Mutations in a minibinder against heat shock protein 15

The target is heat shock protein 15 from unclassified Gammaproteobacteria: MDVRLDKWLWAARFYRTRQKAISAIKGGQVQVNGQRCKPSRALSVEDRIDLSIEKYPKTVLVRQLSIQRRSAQLAQNLFEETQESIKAREIMEREKTTKKDSYRQEARPTKKQRRQIVRFKDHNLI

We start from this 70-residue binder: SEEEEEEEAETLLAAYYILARWYLRKAEEAAREGGKDYAYYMWMGRYRAAKGEVKIEKRELERRRRRRQQ

Modelled complex:
Amino acid sequence: MDVRLDKWLWAARFYRTRQKAISAIKGGQVQVNGQRCKPSRALSVEDRIDLSIEKYPKTVLVRQLSIQRRSAQLAQNLFEETQESIKAREIMEREKTTKKDSYRQEARPTKKQRRQIVRFKDHNLI
Amino acid sequence: SEEEEEEEAETLLAAYYILARWYLRKAEEAAREGGKDYAYYMWMGRYRAAKGEVKIEKRELERRRRRRQQ
């Protein structure tokens, strides 16, 4: 049974409509197994889907194939978020908290804010 | 255990790859939406910071793997 990526994303409730899922795929917000693909991509169980939804990245594994959009509770059975995805979100949230005051100052960019950015890069050793 | 420590290092490394890729995508979106140098510059800074963490965590993972082989 071929289950299309766009229908599966809608069935799993990542997008409210199938058209929004199609637009997200075409816009590069969705990758399957590390590659951009067509909305018609046939999915397999254990496929790895990278999503860029709202303010956070999310990576899920396909656990069940379905084209039926059911309740939010049942839709959760279609996928499982990976541990690295959960960890990435934790890192982002902690960085927001730590940099909250610094980011607000940089939201008003000045010549001094550029020096802070350079210093920040040196502390991360690139 | 050493096996658990290695798995934790692998998870952390993969997490930083996710962040680096996502920050780069945000920078590319900012450049397309209006060529806002300031927004693009901010996202690129976060991207470069996450890439630095990838480099650090790769070395740490290699170190832990060598210890398990000894």
């Amino acid at each position: 049974m071929d289950v299309r990526l766009d229908k599966w994303l809608w069935a799993a409730r990542f997008y409210r409509t199938r058209q929004k899922a199609i637009s997200a795929i075409k816009g590069g917000q969705v990758q399957v197994n590390g590659q951009r693909c067509k909305p018609s991509r046939a999915l397999s169980v254990e496929d790895r889907i990278d999503l860029s939804i709202e303010k956070y990245p999310k990576t899920v594994l396909v656990r069940q194939l379905s084209i039926q959009r059911r309740s939010a509770q049942l839709a959760q059975n279609l996928f499982e978020e990976t541990q690295e995805s959960i960890k990435a979100r934790e890192i982002m949230e902690r960085e927001k908290t730590t940099k909250k005051d610094s980011y607000r100052q940089e939201a008003r960019p000045t010549k001094k804010q550029r020096r802070q950015i350079v210093r920040f890069k040196d502390h991360n050793l690139i | 255990s050493e096996e658990e420590e290695e798995e934790e290092a692998e998870t952390l490394l993969a997490a930083y790859y996710i962040l680096a890729r996502w920050y780069l995508r945000k920078a590319e979106e900012a450049a397309r939406e209006g060529g806002k140098d300031y927004a693009y510059y901010m996202w690129m800074g976060r991207y470069r910071a996450a890439k630095g963490e990838v480099k650090i965590e790769k070395r740490e993972l290699e170190r832990r793997r060598r210890r398990r082989q000894q």

Every structure and every effect described here comes from computational prediction, and none is measured.

1. We begin with Y38A, in the binder's second helix, where the tyrosine only grazes target A107. The substitution is predicted to be neutral with respect to affinity. The binder repositions and the alanine finds no lasting contact, so the ring probably contributes little. We keep the starting design as the parent sequence.

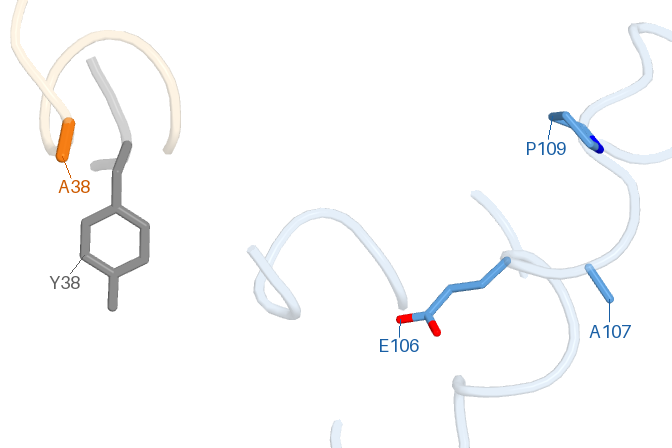
Y38A near target E106, A107 and P109, with the old side chain gray, the new one orange and target residues blue. Here and below, any dashes link polar atoms that lie close in one sampled model; only those that persist from model to model count as bonds in the text.

2. Next is R21Y, in the first helix. The arginine hydrogen-bonds to target Q31 and forms a salt bridge with D50. Predicted binding deteriorates. In a shifted pose, the tyrosine still bonds to Q31, but its neutral ring cannot pair with the aspartate's charge, which may explain the loss.

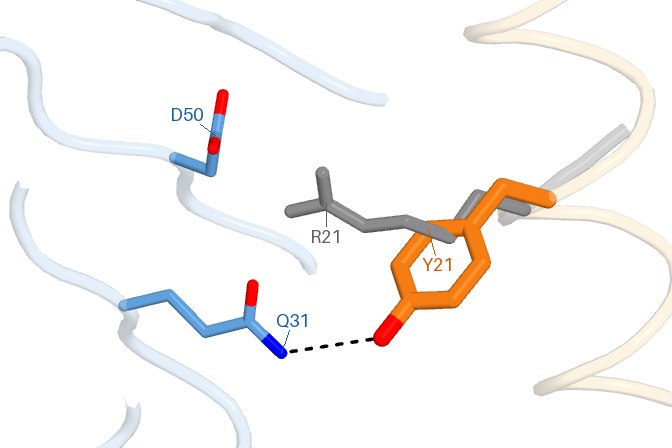
R21Y with target Q31 and D50.

3. Now we combine L19I and W22M. L19 lies against target A88, I91 and M92, while W22 hydrogen-bonds to S52 and covers K55, Y56, P57 and M92. This mutant's modelled affinity is lower than the parent's. The binder moves, and isoleucine keeps the leucine's partners, but methionine holds only P57 and M92. Losing the broad ring and its hydrogen bond is the likelier cause, though the mutations are not separated.

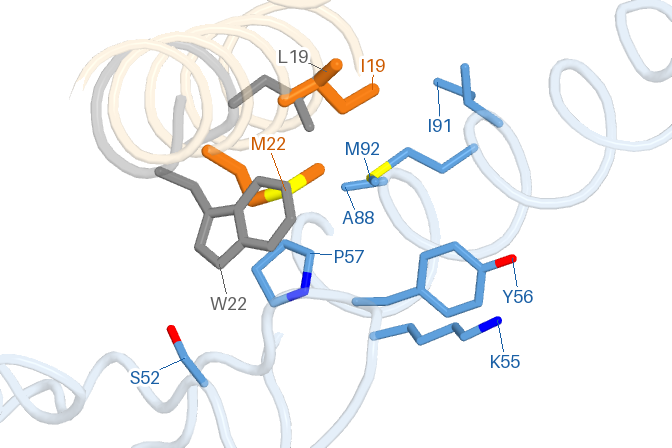
W22M and L19I with target S52, K55, Y56, P57, A88, I91 and M92.

4. Here W22Y replaces that same tryptophan, and R25F replaces an arginine that just skims target G28, Q31 and S52. For this pair, computed binding is higher. As the binder resettles, Y22 lies against target S52, Y56, P57 and M92 and hydrogen-bonds to the backbone of E54 and K55. F25 rests on G28, Q29 and S52, and binder T11 also reaches target K87. A hydroxyl seems to suit the loop's exposed backbone, and a flat ring the surface beside a glycine, but we cannot divide the credit. This mutant becomes the parent sequence.

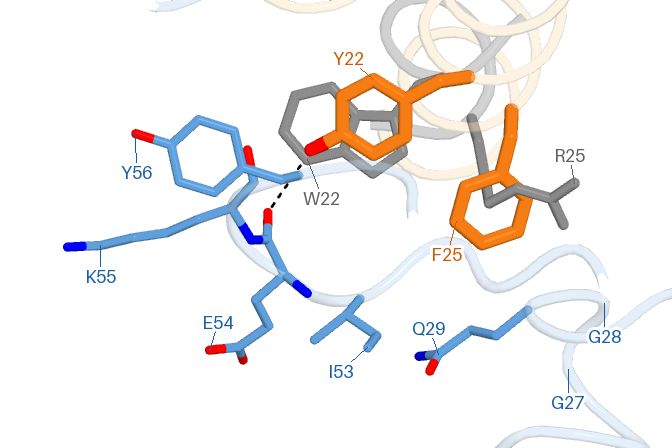
W22Y and R25F with target G28, Q29, E54, K55 and Y56.

5. We turn to A15Y with Y38K. A15 sits against target K87 and A88, whereas Y38 has no regular partner. The substitutions sharply reduce predicted affinity, and no reliable complex emerges. Since position 38 tolerated alanine earlier, I suspect that tyrosine is too bulky at 15, where the helices meet closely.

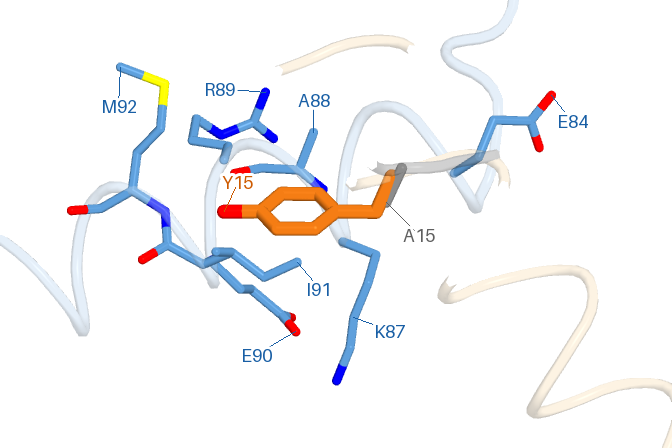
A15Y overlaid on the parent's pose, near target K87, A88 and I91.

6. T11I changes a threonine that touches target Q83, E84 and K87. Modelled binding remains comparable. The binder adjusts, but isoleucine, also branched at its beta carbon, meets the same residues, suggesting that the hydroxyl is dispensable. The parent sequence stays.

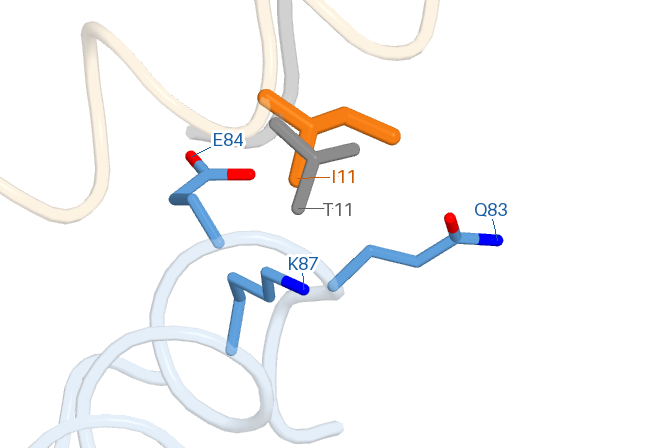
T11I with target Q83, E84 and K87.

7. The next mutant carries Y16V and R21K. Y16 leans on target I91, and R21 now touches D50 without a salt bridge. Seemingly, its predicted affinity is lower than the parent's. In an altered pose, lysine hydrogen-bonds to Q31 and forms a salt bridge with D50, while valine hardly reaches I91. The lost hydrophobic cover may outweigh the polar gains, although neither mutation is tested alone.

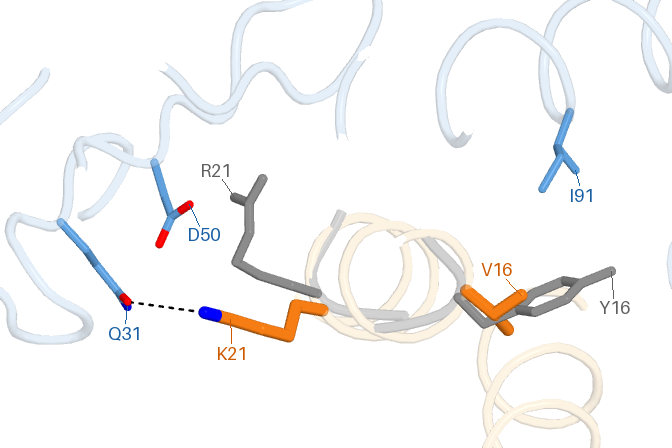
R21K and Y16V with target Q31, D50 and I91, the parent overlaid on the new pose.

8. L12S replaces a leucine lying along target K87. For this mutation, computed binding is steady. The binder shifts and the serine only brushes K87, so this contact appears peripheral. We retain the leucine.

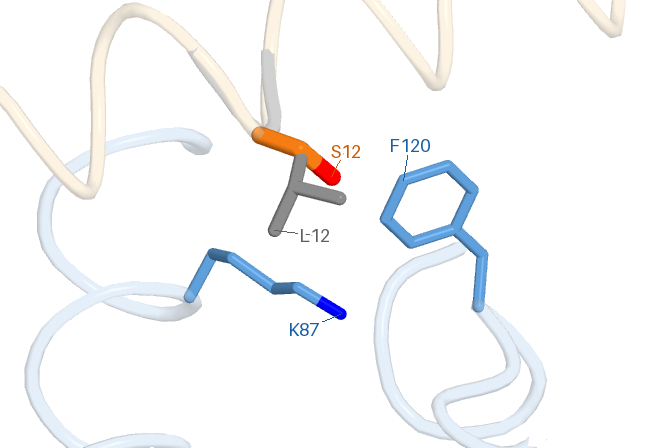
L12S with target K87 and F120, the parent overlaid on the new pose.

9. Now take Y16M with R46W. Y16 covers target I91, and R46, in the second helix, sits near the similarly positive K99 of the target. The substitutions greatly reduce predicted affinity. Tryptophan removes the charge opposition and lies against E95 and K99, yet methionine scarcely meets I91, and binder T11 loses target K87. Weaker packing along the first helix could be responsible, but the bulky tryptophan may share the blame.

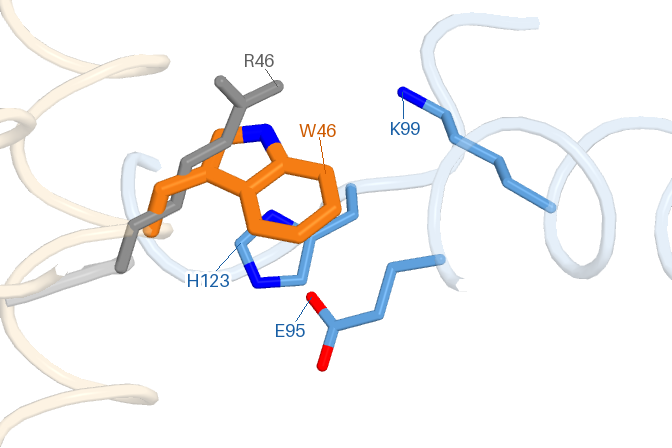
R46W with target E95, K99 and H123.

10. R21Y returns on the current parent, together with Y41F. R21 touches target D50, while Y41 has no persistent contact. Modelled binding deteriorates. The binder reorients, Y21 meets target I126 instead of D50, and binder T11 leaves target K87. F41 remains unengaged. As R21Y also did worse alone, it is the more probable cause.

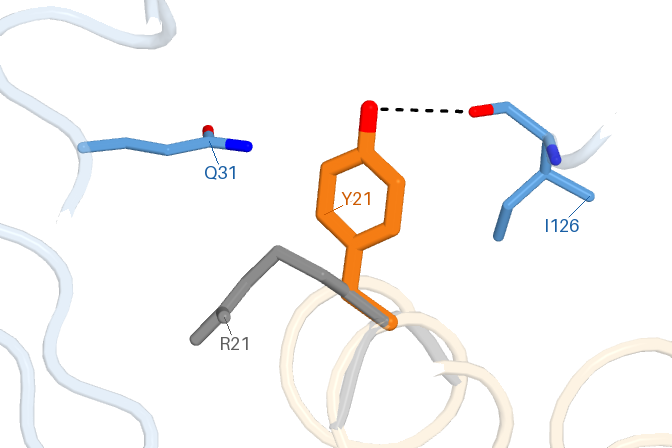
R21Y with target Q31 and I126, the parent overlaid on the new pose.

11. A15N and Y16L alter neighbors that face target K87 and A88, and I91, respectively. The mutant's expected affinity is far below the parent's, and the binder cannot be placed with confidence. Asparagine, like tyrosine earlier, may be too large for position 15, and leucine may cover I91 poorly. Either or both could matter.

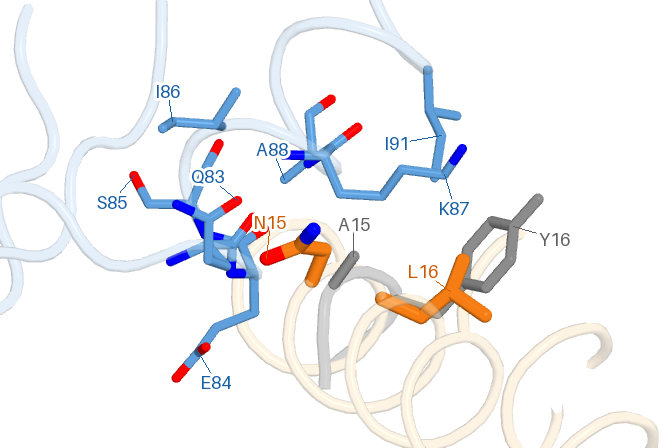
A15N and Y16L overlaid on the parent's pose, near target K87, A88 and I91.

12. I18L swaps one isomer for another at a position touching target P57, E84, S85 and A88. For I18L, predicted binding is lower. Leucine keeps P57 and S85 but loses E84 and A88, and binder T11 slips off target K87. The two side chains are similarly hydrophobic, so branching near the backbone is probably what fits here.

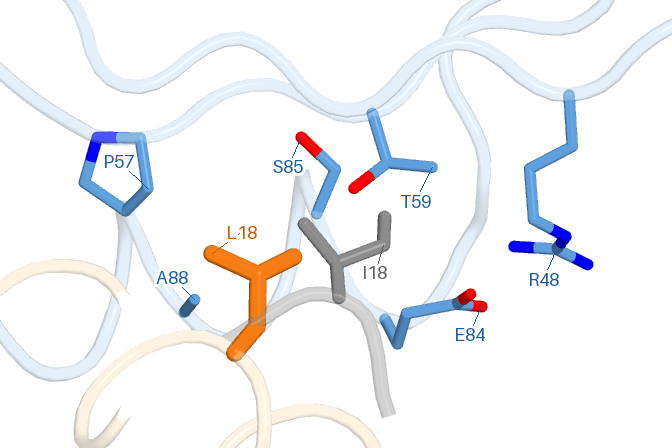
I18L with target P57, E84, S85 and A88.

13. Next we pair T11D with Y16M. T11 meets target Q83, E84 and K87, and Y16 meets I91. The substitutions severely reduce computed affinity, leaving no dependable pose. Aspartate would put a negative charge near E84, unlike the tolerated isoleucine. However, Y16M has now appeared in two large losses, so we cannot single out the charge.

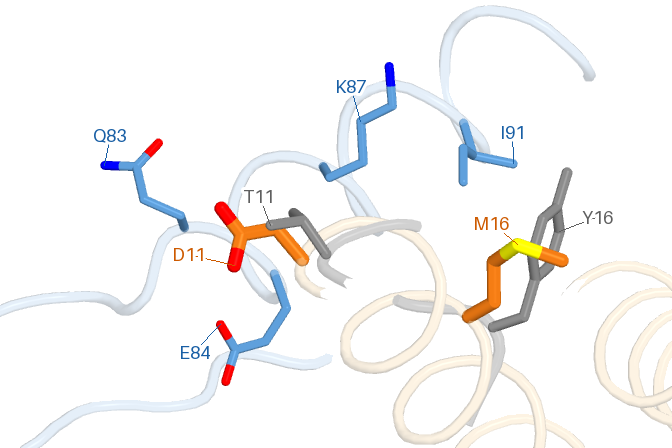
T11D and Y16M overlaid on the parent's pose, near target Q83, E84, K87 and I91.

14. K36G changes the binder's connecting loop, and K55R its second helix. Neither lysine consistently touches the target. Predicted binding remains comparable. The pose changes, but both replacements stay clear of the interface, which likely explains the indifference. Neither is carried forward.

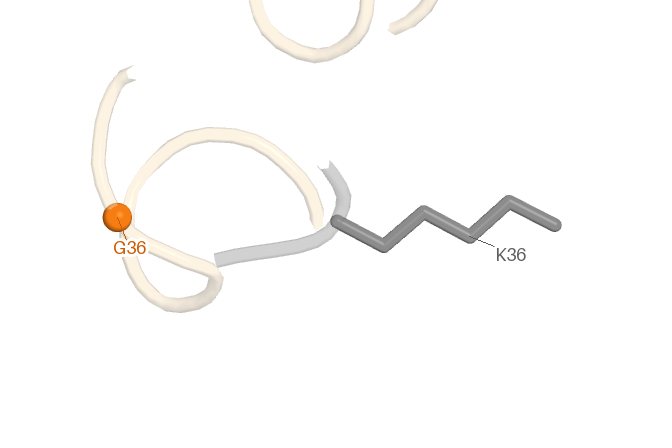
K36G, with the parent overlaid on the new pose and no target residue close enough to draw.

15. A14G removes a methyl group that rests against target E84. Seemingly, this mutant's modelled affinity is higher than the parent's. Glycine makes only a faint contact with E84, so the contacts do not explain the gain. Extra room might ease the fit, though glycine usually destabilizes a helix. This becomes the parent sequence.

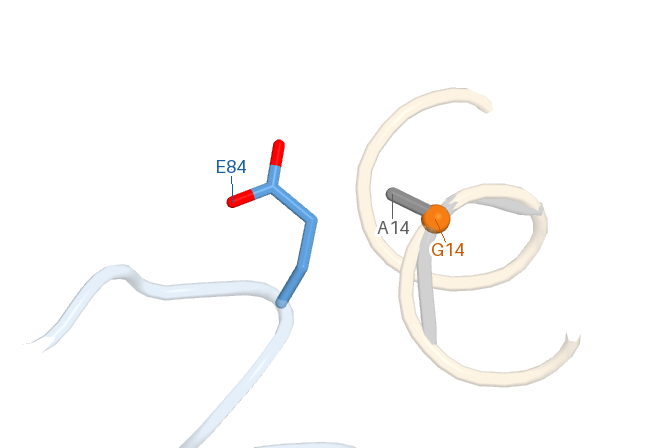
A14G with target E84, the previous parent overlaid on the new pose.

16. We revisit T11I on this new parent, where the threonine still meets target Q83, E84 and K87. For T11I, expected binding is steady. Isoleucine again keeps the same partners, suggesting that either branched side chain serves. Threonine stays.

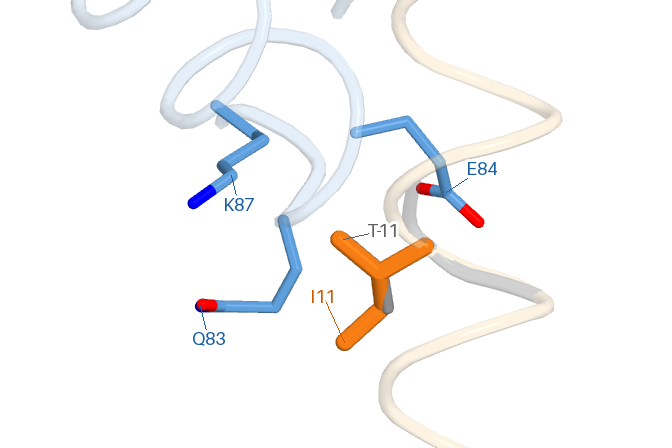
T11I with target Q83, E84 and K87, the parent overlaid on the new pose.

17. E29R, in the first helix, comes with D37S, in the loop. Neither acidic residue has a stable target contact. The substitutions are neutral with respect to predicted affinity. With the binder repositioned, R29 forms a salt bridge with target E54, and binder K26 hydrogen-bonds to the backbone of that glutamate, while S37 stays free. Such bonds at the rim may gain little over bonds to water. The parent sequence is unchanged.

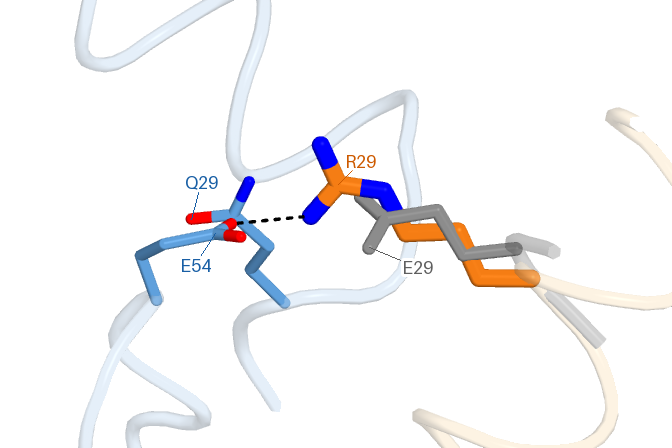
E29R with target Q29 and E54.

18. Consider Y22D with F25P. Y22 lies against target S52, Y56 and P57 and bonds to the backbone of E54 and K55, while F25 covers G28, Q29 and S52. Computed binding deteriorates markedly. The binder is displaced, aspartate keeps only P57, and proline has no lasting partner. Binder K26 gains a hydrogen bond to the backbone of target K55, apparently too little to replace both rings. Proline may also distort the helix.

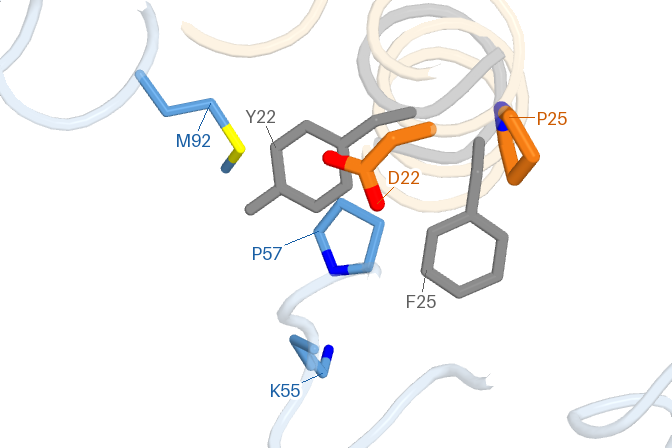
Y22D and F25P with target K55, P57 and M92, the parent overlaid on the new pose.

The best design is therefore mutant 15, carrying A14G, W22Y and R25F. Its predicted binding is far better than that of the start, and its interface is modelled with confidence. Here is its sequence: SEEEEEEEAETLLGAYYILARYYLFKAEEAAREGGKDYAYYMWMGRYRAAKGEVKIEKRELERRRRRRQQ

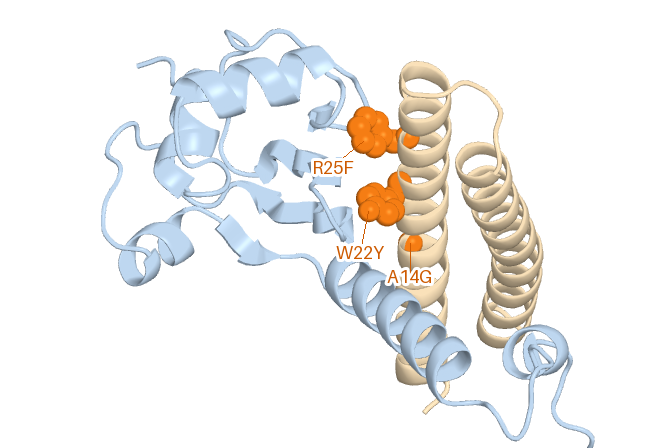
The final complex, with the target pale blue, the binder pale orange and side chains that differ from the start as orange spheres.

So what does this target want? The predictions favor a binder whose first helix lies closely along the target helix from Q83 to M92. That means small residues on the close face, with glycine at binder position 14 and alanine at 15. Around them, the favored design has isoleucine at 18 against target P57 and A88, leucine at 19 against A88, I91 and M92, and tyrosines at 16 and 23 on I91 and M92, respectively. Further along, the predictions favor an aromatic pair, with Y22 bonding to the backbone of target E54 and K55, and F25 covering G28, Q29 and S52. Arginine remains the choice at 21, beside target D50. Position 11 accepts threonine or isoleucine, 12 tolerates serine, and the loop mutations tried make little difference.

The predictions argue most directly against leucine at 18 and tyrosine at 21. On the evidence of paired mutations, they also discourage enlarging 15, removing the rings at 16, 22 or 25, and placing an acid at 11. An added salt bridge, finally, is no guarantee of better predicted binding.